# Fitting a minibinder to a gamma-glutamylcyclotransferase

Let's begin with the surface our binder covers. It is a patch of loops and helices on a gamma-glutamylcyclotransferase from Mucilaginibacter, where acidic side chains lie among tyrosine rings.

Here is the target: MEITNRFLFVYGTLLQPGNEFADYLNKHCKFINKGKVNGRLYDIGEYPGAVINNAEALFIHGGIFMMDEPEVILNIIDDYEGIGEAYDHPQEYTRELVNILTVNGAENCWMYLYNLPVSTYRQIISGDYMLYLNNAAK

And here is our starting minibinder, 87 residues long: MTLEELLAAHDEKMAKFLFRLVRKAVQEGPDAITESDKEQLIRVARKKGFDDLAEEVERLGSVEEFREAILGYKEYAERNGGFLLYR

Predicted complex (target, then binder):
Amino acid sequence: MEITNRFLFVYGTLLQPGNEFADYLNKHCKFINKGKVNGRLYDIGEYPGAVINNAEALFIHGGIFMMDEPEVILNIIDDYEGIGEAYDHPQEYTRELVNILTVNGAENCWMYLYNLPVSTYRQIISGDYMLYLNNAAK
Amino acid sequence: MTLEELLAAHDEKMAKFLFRLVRKAVQEGPDAITESDKEQLIRVARKKGFDDLAEEVERLGSVEEFREAILGYKEYAERNGGFLLYR
């Protein structure tokens, strides 16, 4: 059986204080570093969706976490994201290994990518969901 | 307990699946919600151990009643601070 990569890149609601799965991440994962990846971030409604693109000039910003038990943790987060046999296709998100840039170099991380059309959603130009939510609250 | 109240009681644990269903009803209209969506909600609720929710949805006589429940849930959550729309 293949060893599951331990790094998870989080850019959305899992970063929010008070989110049940954000609390779970803080208990079972260790924050490693800030990270970014070329792409566009969208406001889907109540949560964001990321579409990566190596040719894109804009970045999606987030945090890299090291999971204590990646197979267990990823199964839990997959279900939160609507991924799995119980969920009909096309599923809203896919989970992919993505090369994430940090100040200390690049790291391959699991990342949840939006898998439905985005043309009707507002783009979050900053690529920073927490900043976006903070500005909306002002 | 009404179906809207049952949805609200479980909405954080139903997570993005429930958000997607509500968004579909709002953006595409309630007629976009199908019998397959209802069956999927039952399956997801059973997987998560929410047999009360699954049984109530199973008792619905039509997909139209399911559509009404989804829209009713949205309105209930807006008035009562459900996690979808309020903190």

The binder's first helix sits beside target E20. Its second lies against target Y47, Y80, E81 and E92, and its third meets target D79 and the loop from A86 to D88. Each design builds on the current lead, the best so far. Every structure and binding change we discuss is a computational prediction rather than a measurement.

## E12Q

E12Q, applied to the starting design, yields a binder predicted to be tighter. In the first helix, binder E12 sits close to target E20, negative charge beside negative charge. Glutamine is similar in size but neutral, and it only grazes target E20 and F21, so the gain probably comes from relieving repulsion. This becomes the current lead.

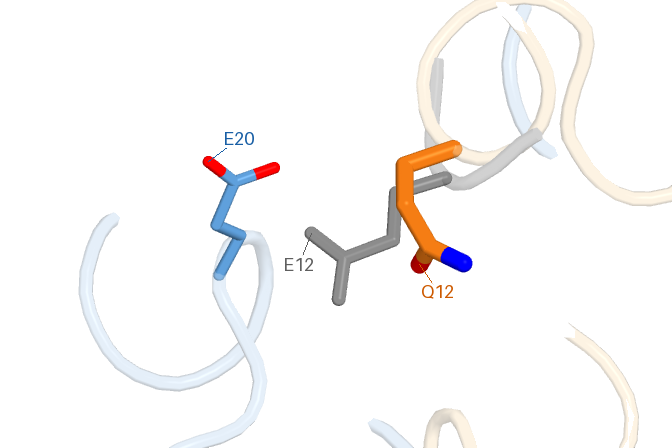
E12Q beside target E20, with the old side chain in gray, the new one in orange and the target in blue. These views use one predicted model apiece and draw its polar contacts as dashes; the text goes by what most predictions agree on, which may be fewer bonds.

## F19P

Next comes F19P, which makes the design bind better in the model. Early in the second helix, proline rests against target Y47, just as phenylalanine does. The new hydrogen bonds are elsewhere: binder K16 reaches target Y93, and binder R23 reaches the backbone of target G45. Perhaps the smaller, more rigid residue lets the helix settle differently. The current lead now carries E12Q/F19P.

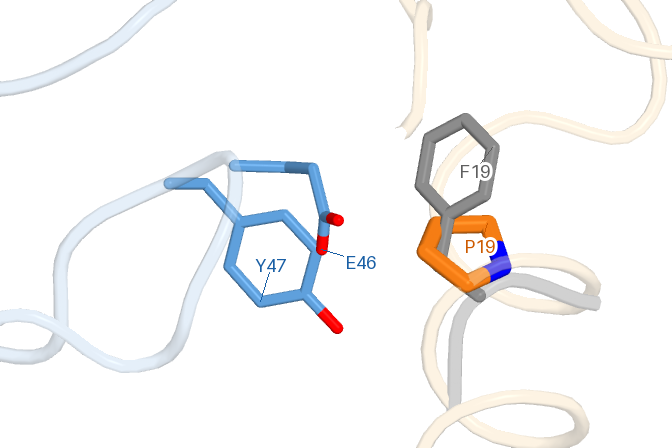
F19P with target E46 and Y47.

## R20Y

From what the model says, R20Y likely diminishes binding a great deal. Binder R20, in the second helix, donates a hydrogen bond to the backbone of target P90 and lies along target E92. Tyrosine leans on target E92 and L116, but gives up that bond and a positive charge beside an acid, which may explain the cost. We keep arginine.

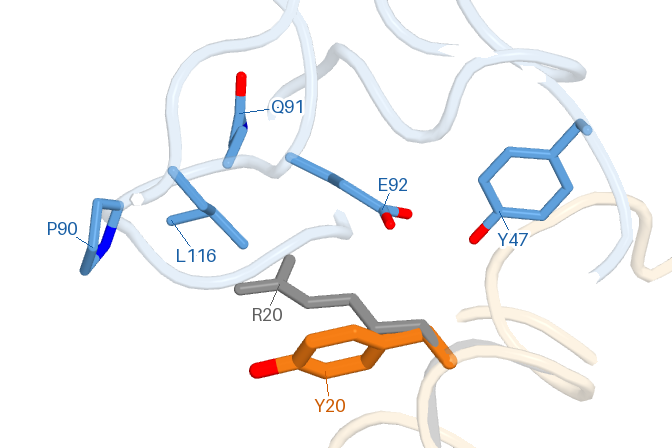
R20Y among target Y47, P90, E92 and L116.

## R20A

The R20A change seems to hurt predicted binding badly. Alanine scarcely reaches target Y47 and E92, and the bond to target P90 disappears. Binder Y86 also loses its hydrogen bond to the backbone of target E46. Since a small residue fares poorly too, bulk alone is unlikely to be tyrosine's problem. The current lead stands.

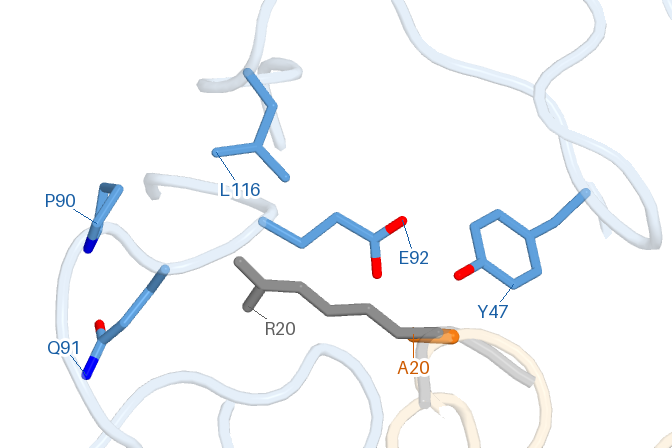
R20A among target Y47, P90, E92 and L116.

## K48H

With K48H, binding is expected to decrease relative to the current lead. Binder K48, in the third helix, forms a salt bridge with target D79. Histidine, shorter and mostly neutral, offers a hydrogen bond instead, while binder R43 and V44 lose their packing against target A86. Lysine's charge and reach may help seat this helix, and it stays.

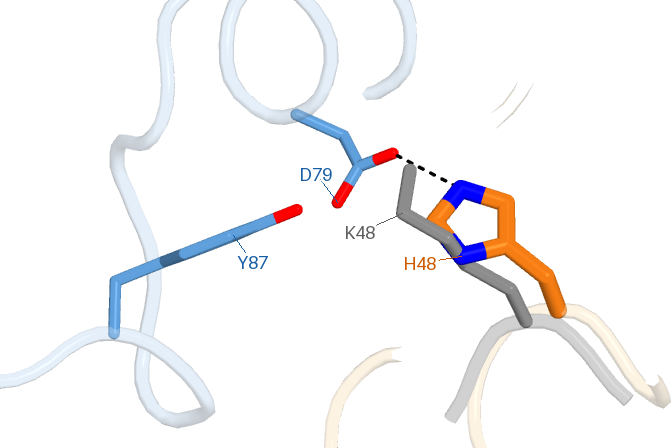
K48H with target D79 and Y87.

## F17Q/R20Y/K48H

Computed binding with F17Q/R20Y/K48H worsens sharply. Binder Q17 preserves the second helix's contact with target Y87, but binder Y20 touches target P90 without the hydrogen bond, and binder H48 again gives up the salt bridge. Binder K16 and R23 shed contacts too, although binder D37 and Q40 gain bonds to target H89. Two of these changes are unfavorable alone, so we cannot judge F17Q. None is kept.

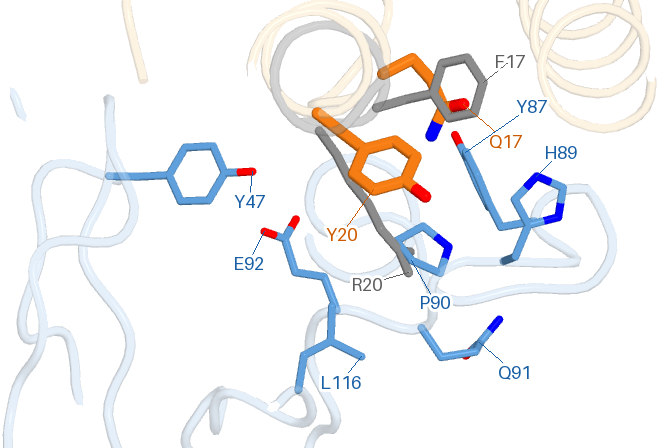
R20Y and F17Q near target Y87, H89, P90 and E92.

## R43K

R43K yields a binder predicted to be far looser. From the third helix, binder R43 lies against target A86, hydrogen-bonds to its backbone and forms a salt bridge with target D88. With lysine, the model cannot place the binder reliably. Because the charge is unchanged, we can infer that arginine's longer reach and branched, hydrogen-bonding tip matter. R43 stays.

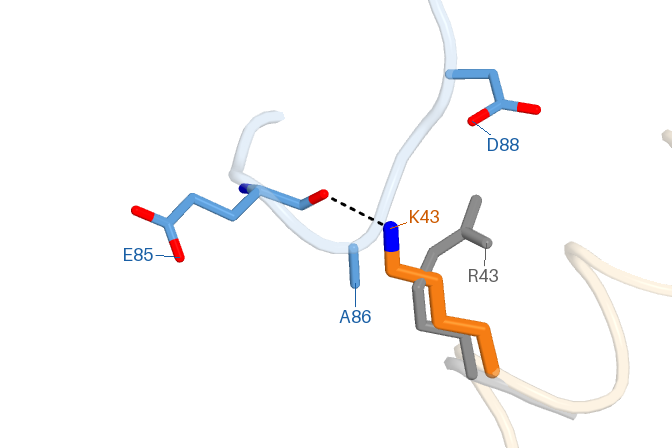
R43K with target E85, A86 and D88.

## S62T

Now consider S62T, which makes the design bind worse in the prediction. This position lies in a binder loop, and neither serine nor threonine makes lasting contact with the target. The contacts don't explain this result, and we keep serine.

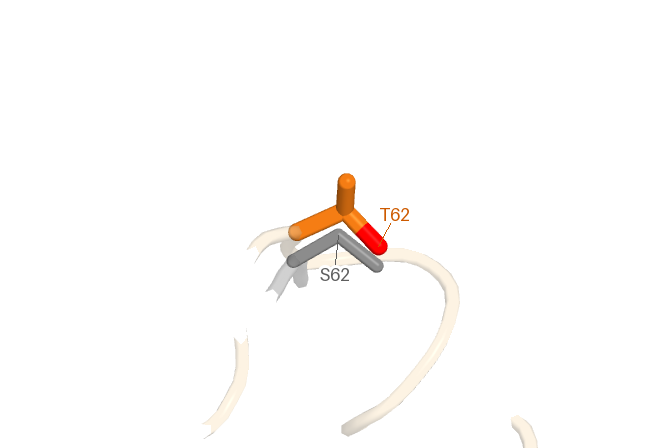
S62T, with no target residue near enough to be drawn.

## Q12E

According to the model, Q12E likely diminishes binding. This reverses our first change and puts a negative charge back beside target E20. The backbone of binder L85 gains a hydrogen bond to target N19, apparently not enough to compensate. The repulsion argument now fits in both directions, and Q12 remains.

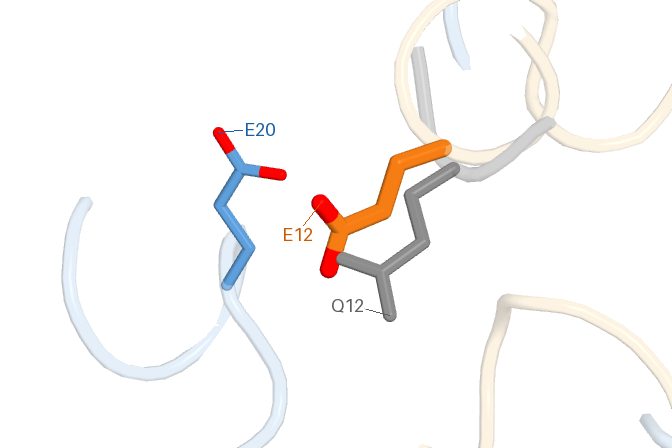
Q12E beside target E20.

## K13W/R23Q/R43M

The K13W/R23Q/R43M combination seems to hurt modelled binding severely. In the current lead, binder K13 pairs with target E20, and binder R43 with target D88. Binder R23, in the second helix, forms salt bridges with target E46 and E92 and hydrogen-bonds to target Y47 and the backbone of I44 and G45. Removing a positive charge from each of these helices leaves no dependable pose, and we cannot divide the blame. The current lead stands.

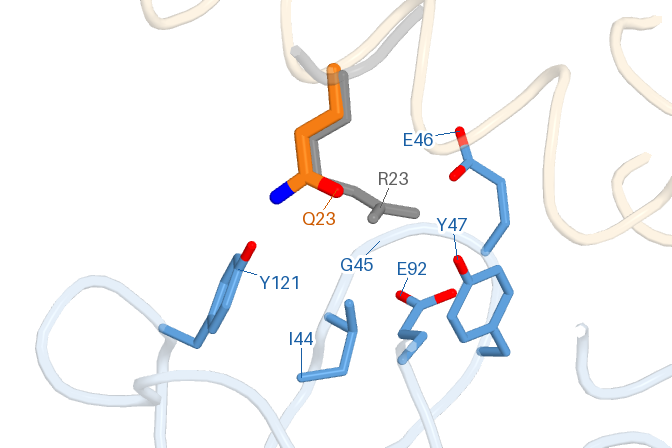
R23Q, laid onto the earlier design's pose, with target I44, G45, E46, Y47, E92 and Y121.

## R20Y/K48H/R59A

Once we make R20Y/K48H/R59A, binding is expected to fall far below that of the current lead. Binder Y20 only skims the target, binder H48 trades the salt bridge to target D79 for a hydrogen bond, and binder K16, F17 and P19 lose contacts with target tyrosines. Position 59, in the binder's fourth helix, has no stable contact either way. The two familiar changes could account for the drop, so R59A's effect is unknown. We keep none of them.

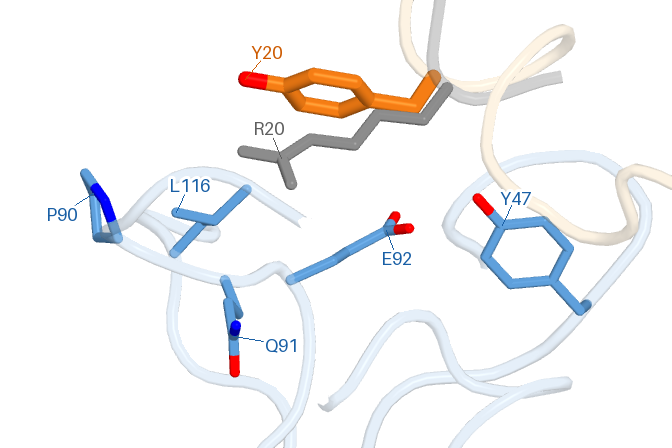
R20Y from this combination, with target Y47, P90, E92 and L116.

## K47Q

Predicted binding with K47Q holds about level. In the third helix, the salt bridge from binder K47 to target D79 becomes a hydrogen bond. Why is that tolerated here? Plausibly, binder K48 still pairs with the same aspartate, making the neighboring charge dispensable. With no clear gain, the current lead is unchanged.

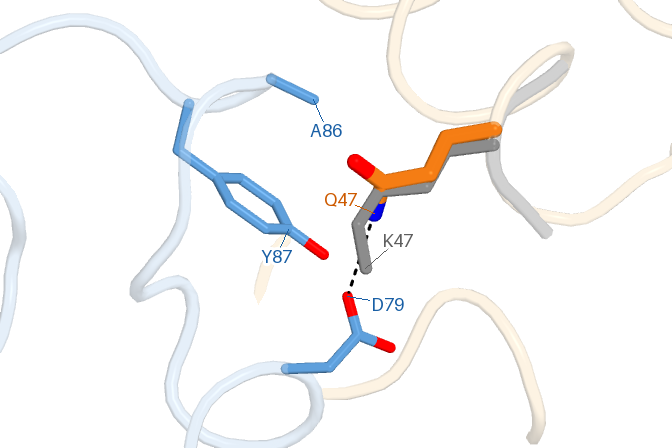
K47Q with target D79, A86 and Y87.

## Q40M

Q40M, applied to the current lead, yields a much looser binder in the model. Binder Q40, in the third helix, rests against target Y87 and D88 and hydrogen-bonds to the backbone of D88. Methionine is roughly as long but lacks the amide, and the complex no longer has a trustworthy pose. This target loop may need a polar partner here. We set the change aside.

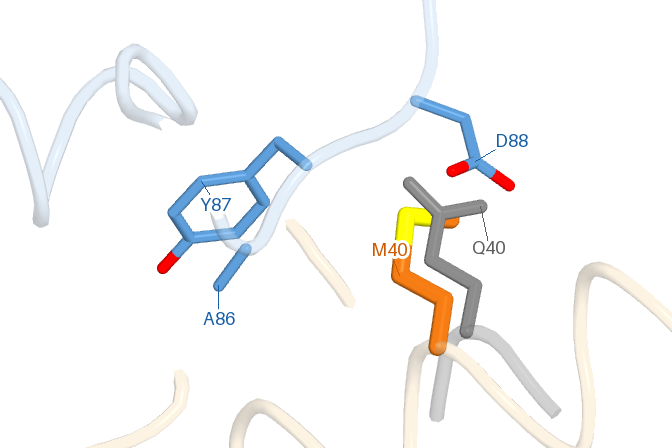
Q40M with target A86, Y87 and D88.

## K13F/A15V/K16L

Our next design, K13F/A15V/K16L, is computed to bind far worse. Binder K16 begins the second helix, tucked among target Y47, Y80 and Y93, with its charge meeting target E81. Leucine can offer hydrocarbon to those rings but cannot form the salt bridge. K13F likewise removes the partner of target E20, and A15V adds bulk to the binder's loop. The resulting pose is uncertain, so lost charge pairing is only a plausible cause. None of the three is carried forward.

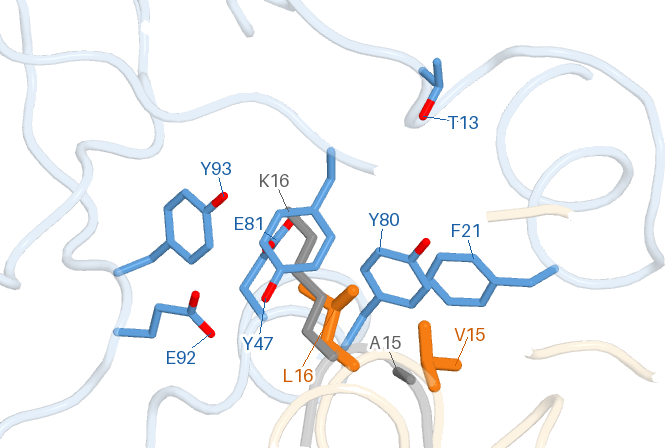
K16L and A15V among target F21, Y47, Y80, E81 and Y93.

## R20E

From what the model says, R20E likely weakens binding greatly. Glutamate cannot donate arginine's hydrogen bond to the backbone of target P90, and it would bring a negative charge toward target E92. No reliable pose emerges. Aromatic, small and acidic replacements all point to a need for arginine's chemistry, and binder R20 stays.

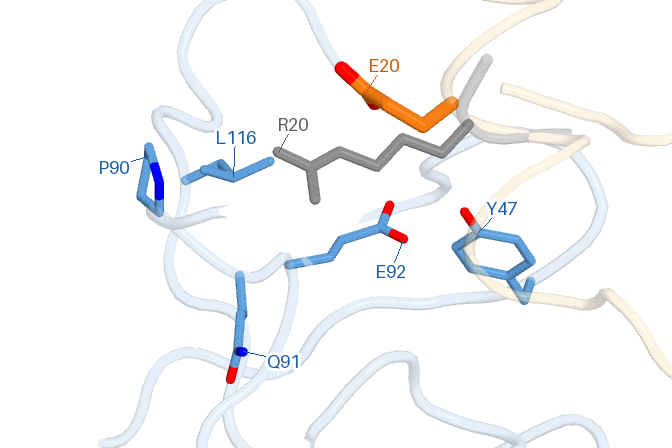
R20E, laid onto the earlier design's pose, with target Y47, P90, E92 and L116.

## A15V

On its own, the A15V change seems to hurt predicted binding. In the loop between the binder's first two helices, valine touches target F21 and Y80, as alanine does. However, binder R23 and Y86 lose their hydrogen bonds to the backbone of target G45 and E46, respectively. The branched side chain may nudge the binder out of position, and it is not kept.

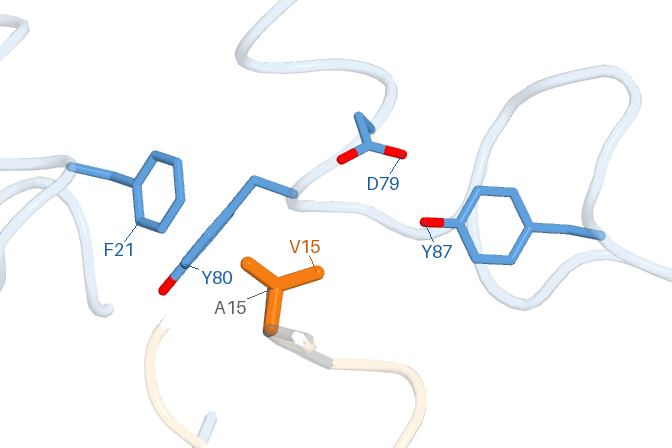
A15V with target F21, D79, Y80 and Y87.

## A15G/Q40S/K47S

With A15G/Q40S/K47S, binding is expected to increase relative to the current lead. Binder G15 only brushes target Y80, binder S40 still hydrogen-bonds to target D88, and binder S47 lets go of target D79. Meanwhile, binder K48 gains a hydrogen bond to target Y87. In the binder's tail, R87 settles against target E46 and Y47 as binder L85 and Y86 lose their contacts there. Smaller side chains may let the binder reseat itself, though no single change can take the credit. We carry all three forward.

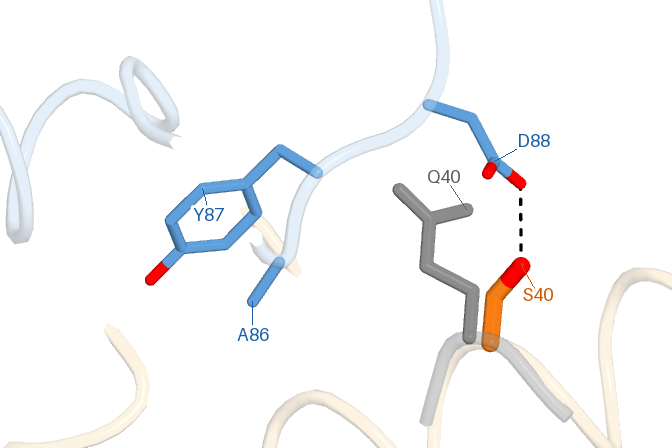
Q40S with target A86, Y87 and D88.

## E12Q/A15G/F19P/Q40S/K47S together

That last design is our best overall, predicted to bind far better than the start.

Here is its sequence: MTLEELLAAHDQKMGKFLPRLVRKAVQEGPDAITESDKESLIRVARSKGFDDLAEEVERLGSVEEFREAILGYKEYAERNGGFLLYR

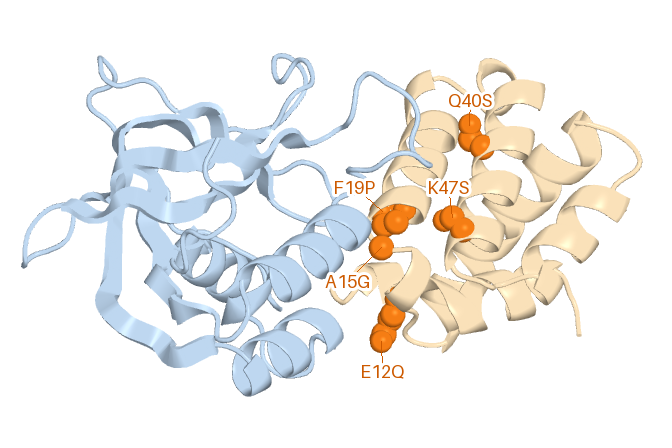
The whole final complex, with the target in pale blue, the binder in pale orange and the side chains that differ from the start as orange spheres.

## What this target wants

So what should you take away? The predictions favor a binder that meets this acidic surface with well-placed positive side chains. The clearest cases are binder R20, reaching target P90 and E92, binder R43, holding target A86 and D88, and binder K48, pairing with target D79. Binder K13, K16 and R23 also form salt bridges, though our evidence for their importance comes only from combined changes. The charge at binder position 47 appears optional.

Around those anchors, the model favors a binder with neutral glutamine at 12, proline at 19 and a hydrogen-bonding side chain at 40, and it welcomes small residues at 15, 40 and 47 as a set. It disfavors an acid facing target E20 or E92, extra bulk at binder position 15, and hydrophobic replacements for polar contacts. And keeping the charge is not always enough: at binder position 43, even lysine is predicted to be a poor substitute for arginine.